# A helical minibinder against a ParB-like nuclease domain protein

The target is a protein containing a ParB-like nuclease domain, from Escherichia coli.

Target sequence: MKKQDFKVLKTKDLYPFPDNPFHVAEDETLSELAESIKEFGIVTPIITRPKEDGNGYEVIAGQRRVRASELAGINTVPALSCP

Starting binder, 90 residues: PSKKERLEEAAKKVTKRMANILMKNGKKILEEKGEKAFNFVVSTFKEIMKDMSYVIEHSEEFGISPDDLVDAFELLGDFFEEFVEEILSQ

Structure prediction before any mutation:
């Protein structure tokens, strides 16, 4: 039985894991990803877990898609939440 | 097997599944939706692989069971298949 919940999360509610600011290499592939997300409007889910205090989610994987979505002017991302 | 080994095996299976989807659909995507759509599918494939690699490398840090992470990897495969179908349907 799977425990994962699918959610659409606001990027402002996403936090790095461990609790540090995201550090994503800004290269041409990130810009290209952002342009594609903007053009096609589709993002495959990132992996997260809920924060212990209930105030947001830690990003387990998919930090590049979060950053690319923000560059595309999109403030939400689909996510799997793994408690 | 160890937690890392279980995740590596799951990642190999998901990668093979996604590669097969890309192999089956790549020509159609390129011909019917163009180079930008094809490049987006390839980049998404690569991003999912990066995600799984990152989780494997850091799995001891998350406090998430290996079974739950294996299930998450399999769901990423499902979403990649749906993603390709959505691209082709646009």

Every structure and every change in binding described here was predicted by computation, not measured.

## Helix 3 and the far end of helix 2

The first step was a change of Asp71 to Glu in the binder. Asp71 sits on helix 3, where it lay against the target's Lys2. The predicted effect was neutral, so the starting design remained the running best. Glu71 kept its place beside Lys2, reached Gln4 as well, and formed a hydrogen bond to the backbone of Gln4. Elsewhere, the binder's Tyr54 lost its contact with the target's Ile60. The charge was the same before and after, which may be why the longer side chain made so little difference.

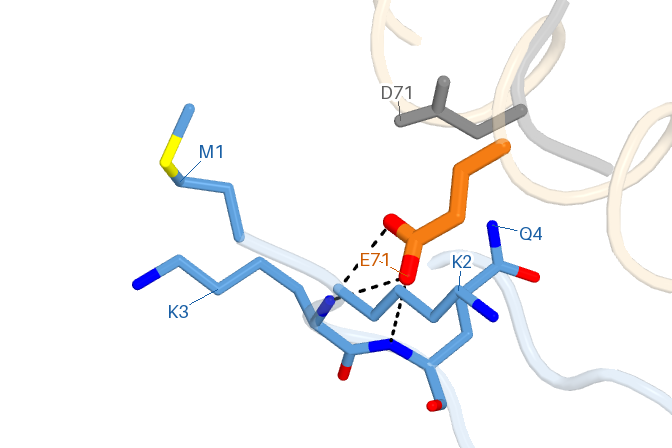
Asp71 to Glu, with the old side chain in gray, the new one in orange and the target's Met1, Lys2, Lys3 and Gln4 in blue. These views use one predicted model apiece and draw its polar contacts as dashes; the text counts only contacts that most of the models share.

The next step took Glu61 to Lys, near the end of helix 2. Glu61 made only light contact with the target's Phe17 and Pro18. The change ranked better in the predictions and was carried forward, making the Lys61 design the running best. Lys61 settled more firmly against Phe17. A likely reason is that its longer side chain gave the aromatic ring more to rest on; the charge also flipped, but no new salt bridge appeared to explain the gain.

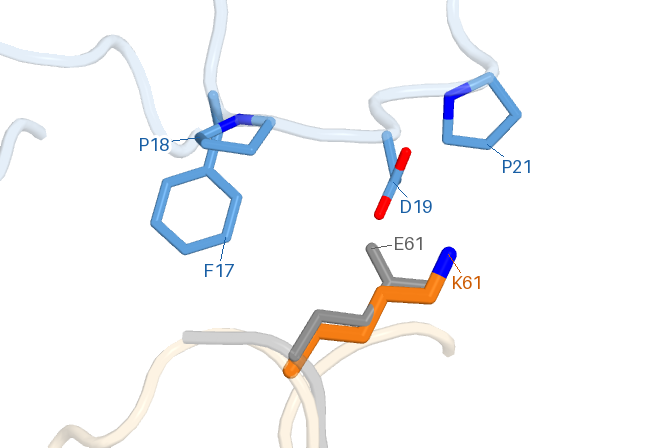
Glu61 to Lys, shown with the target's Phe17, Pro18, Asp19 and Pro21.

## Around the target's Phe40 and Ile42

Phe83 to Gln came next. Phe83, on helix 3, lay against the target's Ile42 and Thr44. Predicted affinity fell sharply, and the running best stood. Gln83 still touched Ile42 but no longer Thr44. The binder's Phe40 also lost its contacts with the target's Leu33 and Ile37, while Phe79 shifted toward Ile42 and Thr44. A polar side chain was probably a poor replacement for an aromatic one against Ile42.

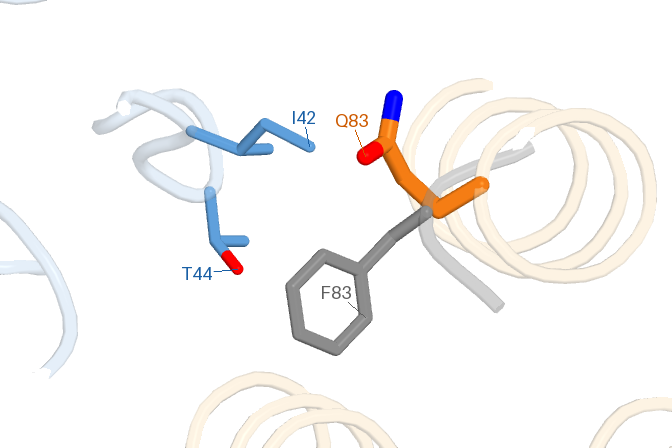
Phe83 to Gln, shown with the target's Ile42 and Thr44.

Ile87 to Leu was a subtler change at the end of helix 3. Ile87 touched the target's Phe40 and Ile42. The predictions showed no real difference, and the change was not kept. Leu87 met the same two residues, as might be expected of two nonpolar side chains of equal size.

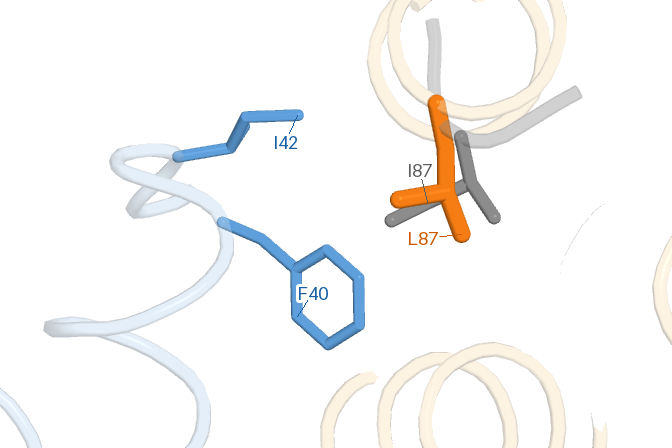
Ile87 to Leu, shown with the target's Phe40 and Ile42.

The following step changed the binder's Phe40 to Glu. This residue, in the middle of helix 2, reached four target residues: Leu33, Ser36, Ile37 and the target's own Phe40. The result was a large predicted loss, and the running best did not change. Glu40 kept only slight contact with the target's Phe40 and Val43, and the neighboring Ala37 lost its hold on Phe40 too. The likely reason is that a charged side chain is badly suited to such nonpolar surroundings.

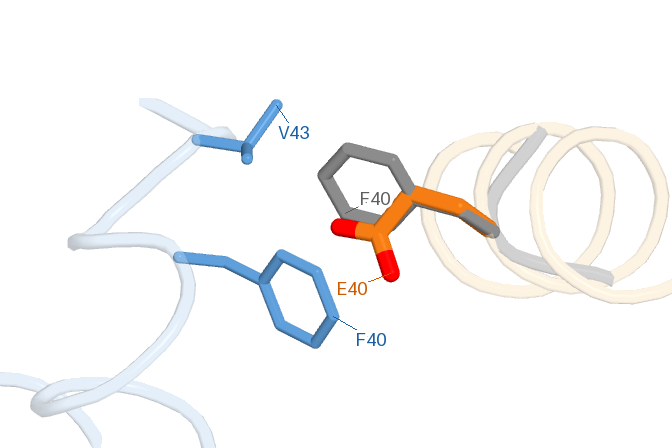
Phe40 to Glu, with the old binder laid onto the new pose, shown with the target's Phe40 and Val43.

## The arginine edge and the face of helix 3

Asp51 to Arg tested a charged position on helix 2. Asp51 lay against the target's Ala61, formed a hydrogen bond to the backbone of Gly62 and made a salt bridge with Arg65. The change ranked far worse in the predictions and was dropped. Arg51 found contacts of its own, with Thr44, Ala61 and Gly62 and a hydrogen bond to the backbone of Pro45, but it also put a positive charge close to Arg65. Replacing an attraction with a repulsion probably outweighed the added contacts.

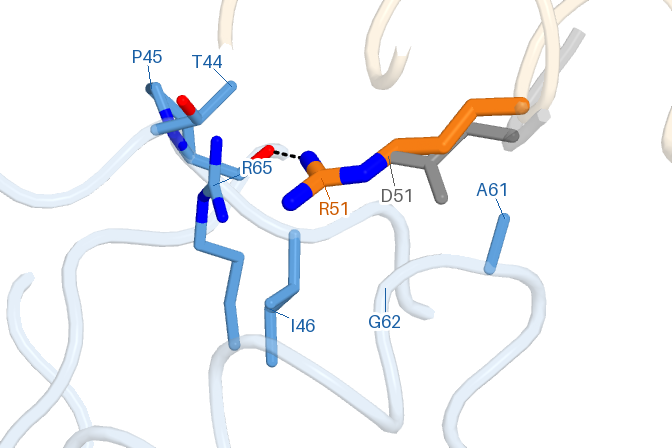
Asp51 to Arg, shown with the target's Thr44, Pro45, Ile46, Ala61, Gly62 and Arg65.

Ala72 to Leu enlarged a small residue on helix 3 that sat at the margin of the target's Gln4, Leu80 and Cys82. Predicted affinity was essentially level, so the running best stayed in place. Leu72 did make fuller contact with Ile47, Leu80 and Cys82. At the same time, the binder's Ile64 lost its contacts with Arg49, Ile60 and Cys82. The larger side chain may simply have traded one set of contacts for another.

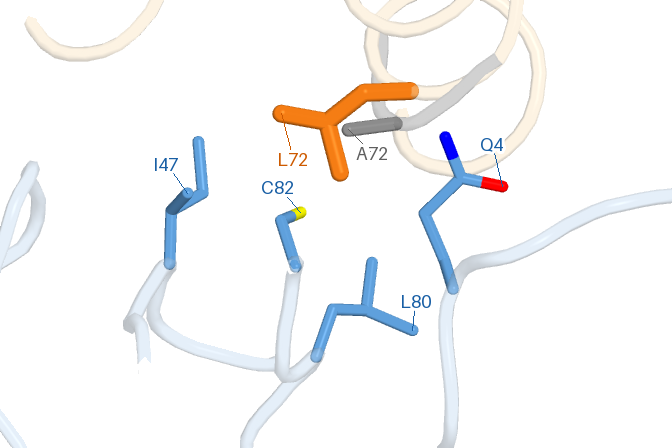
Ala72 to Leu, shown with the target's Gln4, Ile47, Leu80 and Cys82.

In the next step Glu86, on helix 3, became Met. Glu86 lay against the target's Ile42. The predicted effect was again flat, and Glu86 was retained. Met86 touched Ile42 just as Glu86 had. Removing the charge brought no new partner, which fits the lack of change.

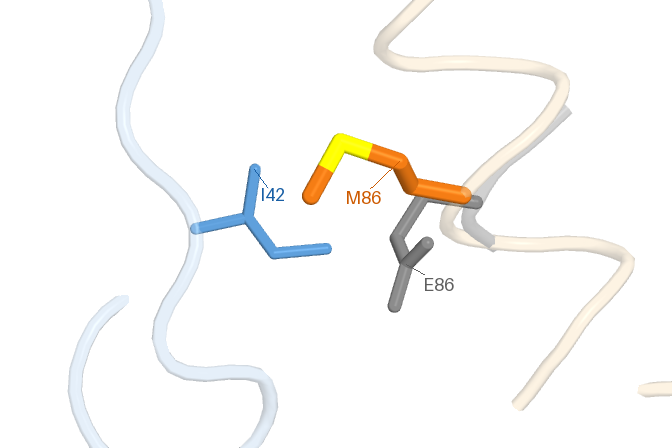
Glu86 to Met, shown with the target's Ile42.

Phe79 to Tyr kept an aromatic ring on helix 3 and added a hydroxyl group. In the running best, Phe79 touched the target's Phe6 and Pro45. This was a predicted gain, and the design with both Lys61 and Tyr79 became the running best. Tyr79 held Phe6 and Pro45 and also met Leu80. That extra contact may have helped, though Phe79 had made it too in the starting model, so the contacts only partly explain the result.

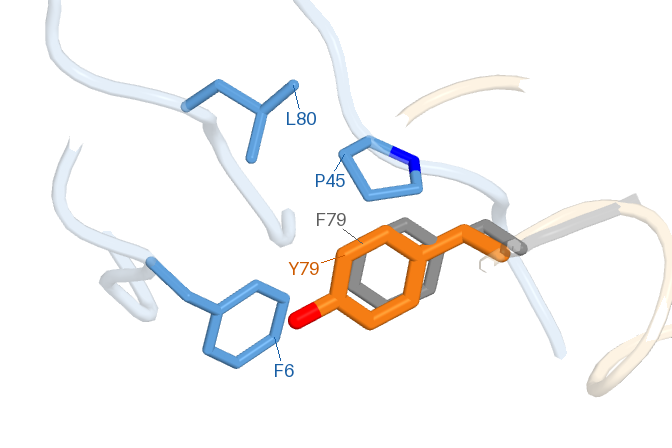
Phe79 to Tyr, shown with the target's Phe6, Pro45 and Leu80.

Asp71 to Glu was then tried again, now on the updated design, where Asp71 only grazed the target's Gln4. Once more the predictions hardly moved, and Asp71 stayed. Glu71 rested against Lys2 and Gln4, this time without the hydrogen bond. As before, lengthening the side chain without altering its charge seemed to matter little.

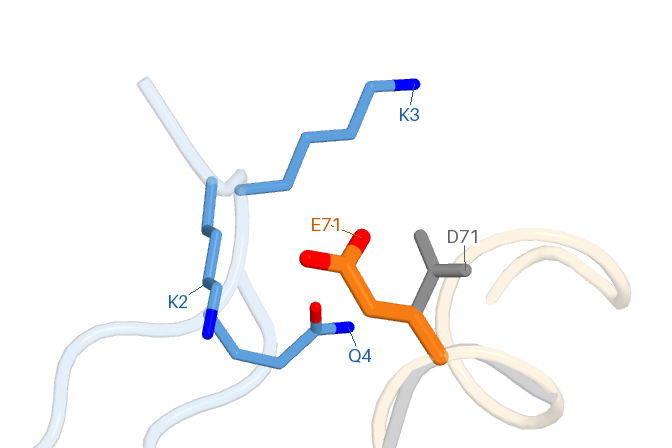
Asp71 to Glu in the updated design, shown with the target's Lys2, Lys3 and Gln4.

## The middle of helix 2 and its neighbors

Ala37 to Val added a little bulk on helix 2, where Ala37 lay against the target's Phe40. The predicted effect was strongly negative, and the change was rejected. Val37 still touched the target's Phe40, but the binder's Phe40 lost Leu33 and Ile37, and Glu47 lost its packing against Arg64. The larger side chain probably did not fit without disturbing its neighbors.

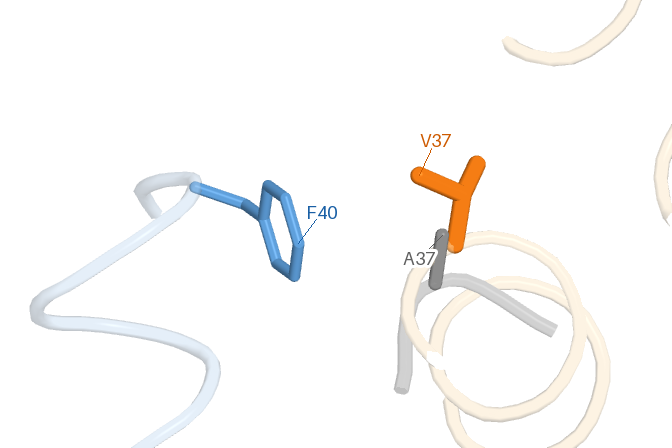
Ala37 to Val, shown with the target's Phe40.

Phe45 to Met altered a helix 2 residue that had no lasting contact with the target. It ranked level with the running best in the predictions and was not adopted. Met45 made no lasting contact either, so the interface gave little reason to expect a shift.

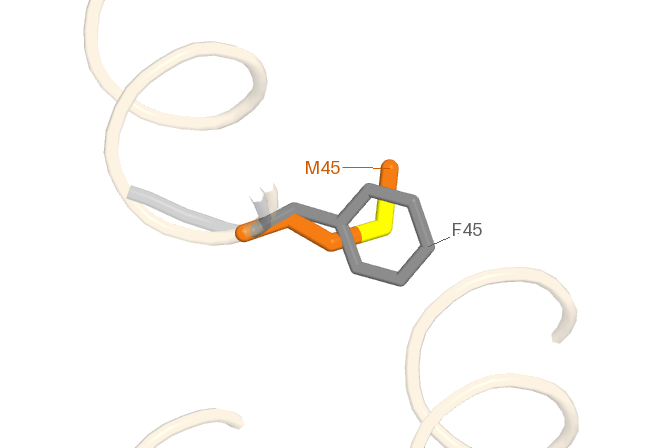
Phe45 to Met, with no target residue close enough to be drawn.

Ile87 to Thr returned to the end of helix 3, where Ile87 met the target's Phe40 and Ile42. Predicted affinity dropped steeply, and Ile87 was kept. Thr87 held neither partner. Nearby, Glu86 lost Ile42, and Gln90 lost its hydrogen bond to the backbone of the target's Phe40. Thr is smaller and more polar than Ile or Leu, which probably left this nonpolar spot poorly filled.

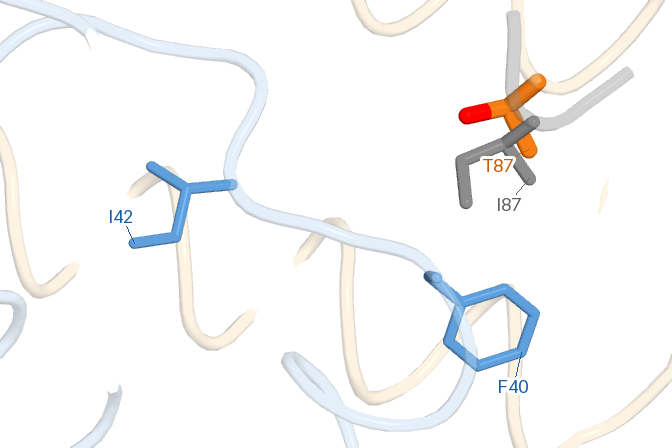
Ile87 to Thr, shown with the target's Phe40 and Ile42.

The binder's Phe40 was changed again, this time to Gln. Phe40 still touched Leu33, Ser36, Ile37 and Phe40 of the target. The change ranked far worse in the predictions and went no further. Gln40 kept only the target's Phe40, and Ala37 again lost its contact there. Since Gln carries no charge, the earlier loss with Glu was probably not about charge alone; both replacements are polar and lack the aromatic ring.

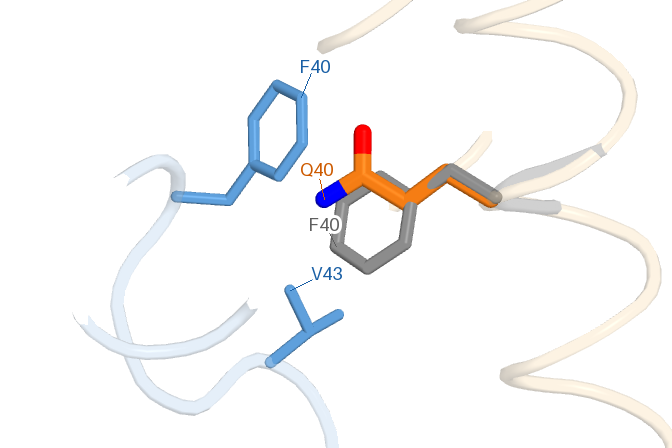
Phe40 to Gln, with the old binder laid onto the new pose, shown with the target's Phe40 and Val43.

Ser43 to Thr concerned a helix 2 residue with no lasting contact with the target. There was no meaningful predicted change, and Ser43 remained. Thr43 came just within reach of Leu33, and Ile48 gained contact with the target's Thr44. These additions were apparently too small to register.

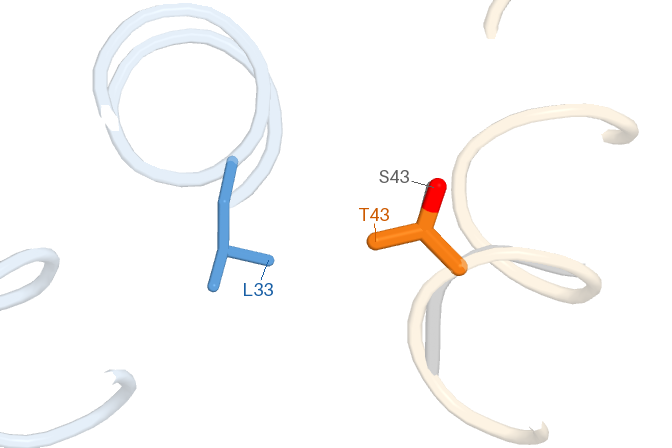
Ser43 to Thr, shown with the target's Leu33.

## Helix 1, the arginine edge and the end of helix 2

Lys3 to Met was a change on helix 1, at a residue without lasting target contact. The predicted ranking stayed about where it was, and so did the running best. Met3 touched nothing on the target either, in keeping with a position outside the interface.

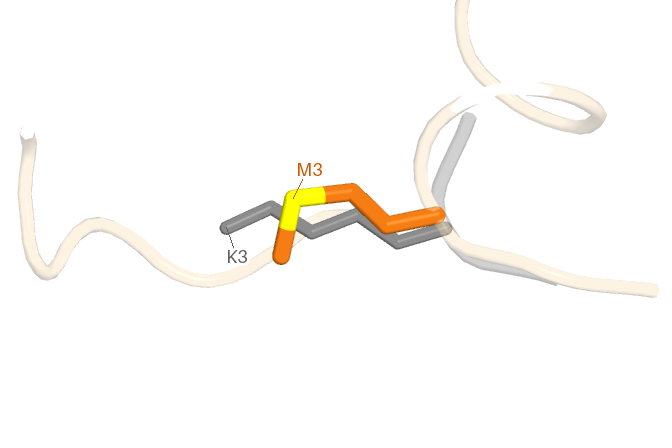
Lys3 to Met, with no target residue close enough to be drawn.

Asp51 to Val revisited the position that touched Ala61, bonded to the backbone of Gly62 and paired with Arg65. It brought a large predicted loss and was set aside. Val51 lay against Ile47 and Ala61, but the hydrogen bond and salt bridge were gone. Val brings no repulsion toward Arg65, so losing the acid itself probably accounts for much of the harm with both Val and Arg.

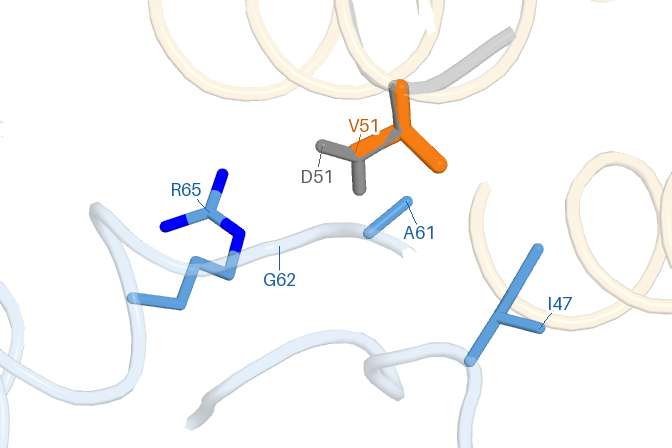
Asp51 to Val, shown with the target's Ile47, Ala61, Gly62 and Arg65.

His58 to Asn affected a residue toward the end of helix 2 that had no lasting contact with the target. The predictions placed it level with the running best, and His58 stayed. Asn58 came only slightly into contact with Asn20, too little, it seems, to count.

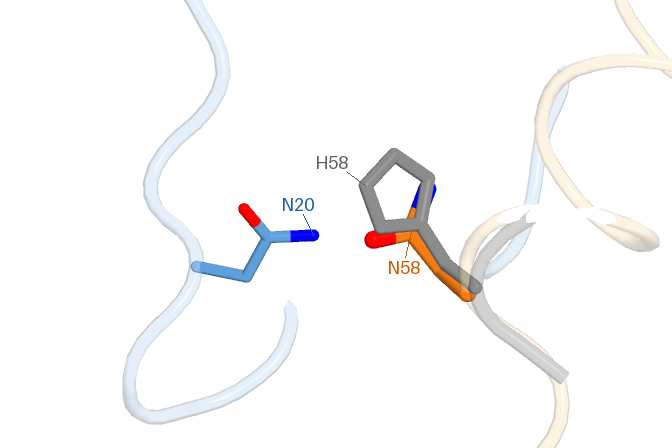
His58 to Asn, shown with the target's Asn20.

## The finished design

The overall best design carries two changes from the start, Glu61 to Lys and Phe79 to Tyr, and it ranks better than the starting binder in the predictions. Whether it binds in reality is unknown.

Final binder: PSKKERLEEAAKKVTKRMANILMKNGKKILEEKGEKAFNFVVSTFKEIMKDMSYVIEHSEKFGISPDDLVDAFELLGDYFEEFVEEILSQ

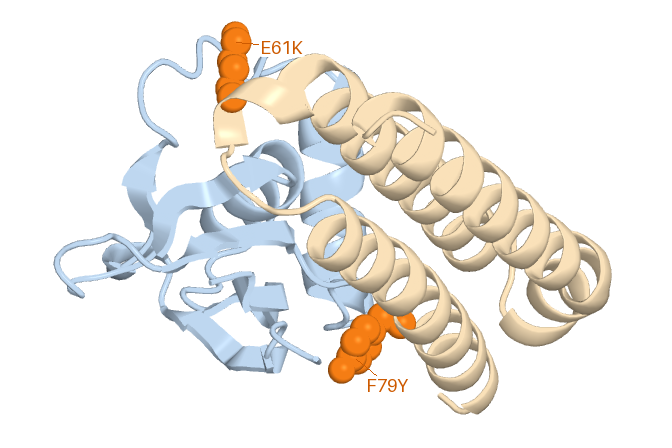
The whole final complex, with the target in pale blue, the binder in pale orange and the side chains that differ from the start as orange spheres.

## What this target wants from a binder

The predictions favor a nonpolar core built around the target's Phe40 and Ile42. The binder's Phe40 and Phe83 are best left aromatic as far as these trials go: polar replacements were costly, and no other nonpolar residue was tried. Position 87 needs a nonpolar side chain of about the size of Ile or Leu, and Thr falls short. Position 37 should stay small, since even Val was predicted to be harmful.

Beside that core, Asp51 should remain an acid facing Arg65 and Gly62. Neither a positive nor a nonpolar side chain made up for it, even when new contacts formed. At position 79, an aromatic ring suits Phe6, Pro45 and Leu80, with Tyr preferred over Phe. At position 61, Lys is preferred over Glu beside Phe17, although the trials do not separate the effects of length and charge.

Other positions look tolerant of the changes tried. Position 71 accepted either acid, and positions 72 and 86 accepted a larger or uncharged side chain without benefit. Positions 3, 43, 45 and 58, with little or no target contact, offered nothing in these trials. The main things to avoid are polar groups in the core, extra bulk at position 37 and the loss of the acid at position 51. A new contact is not enough by itself, because several changes gained contacts and still ranked no better, or far worse.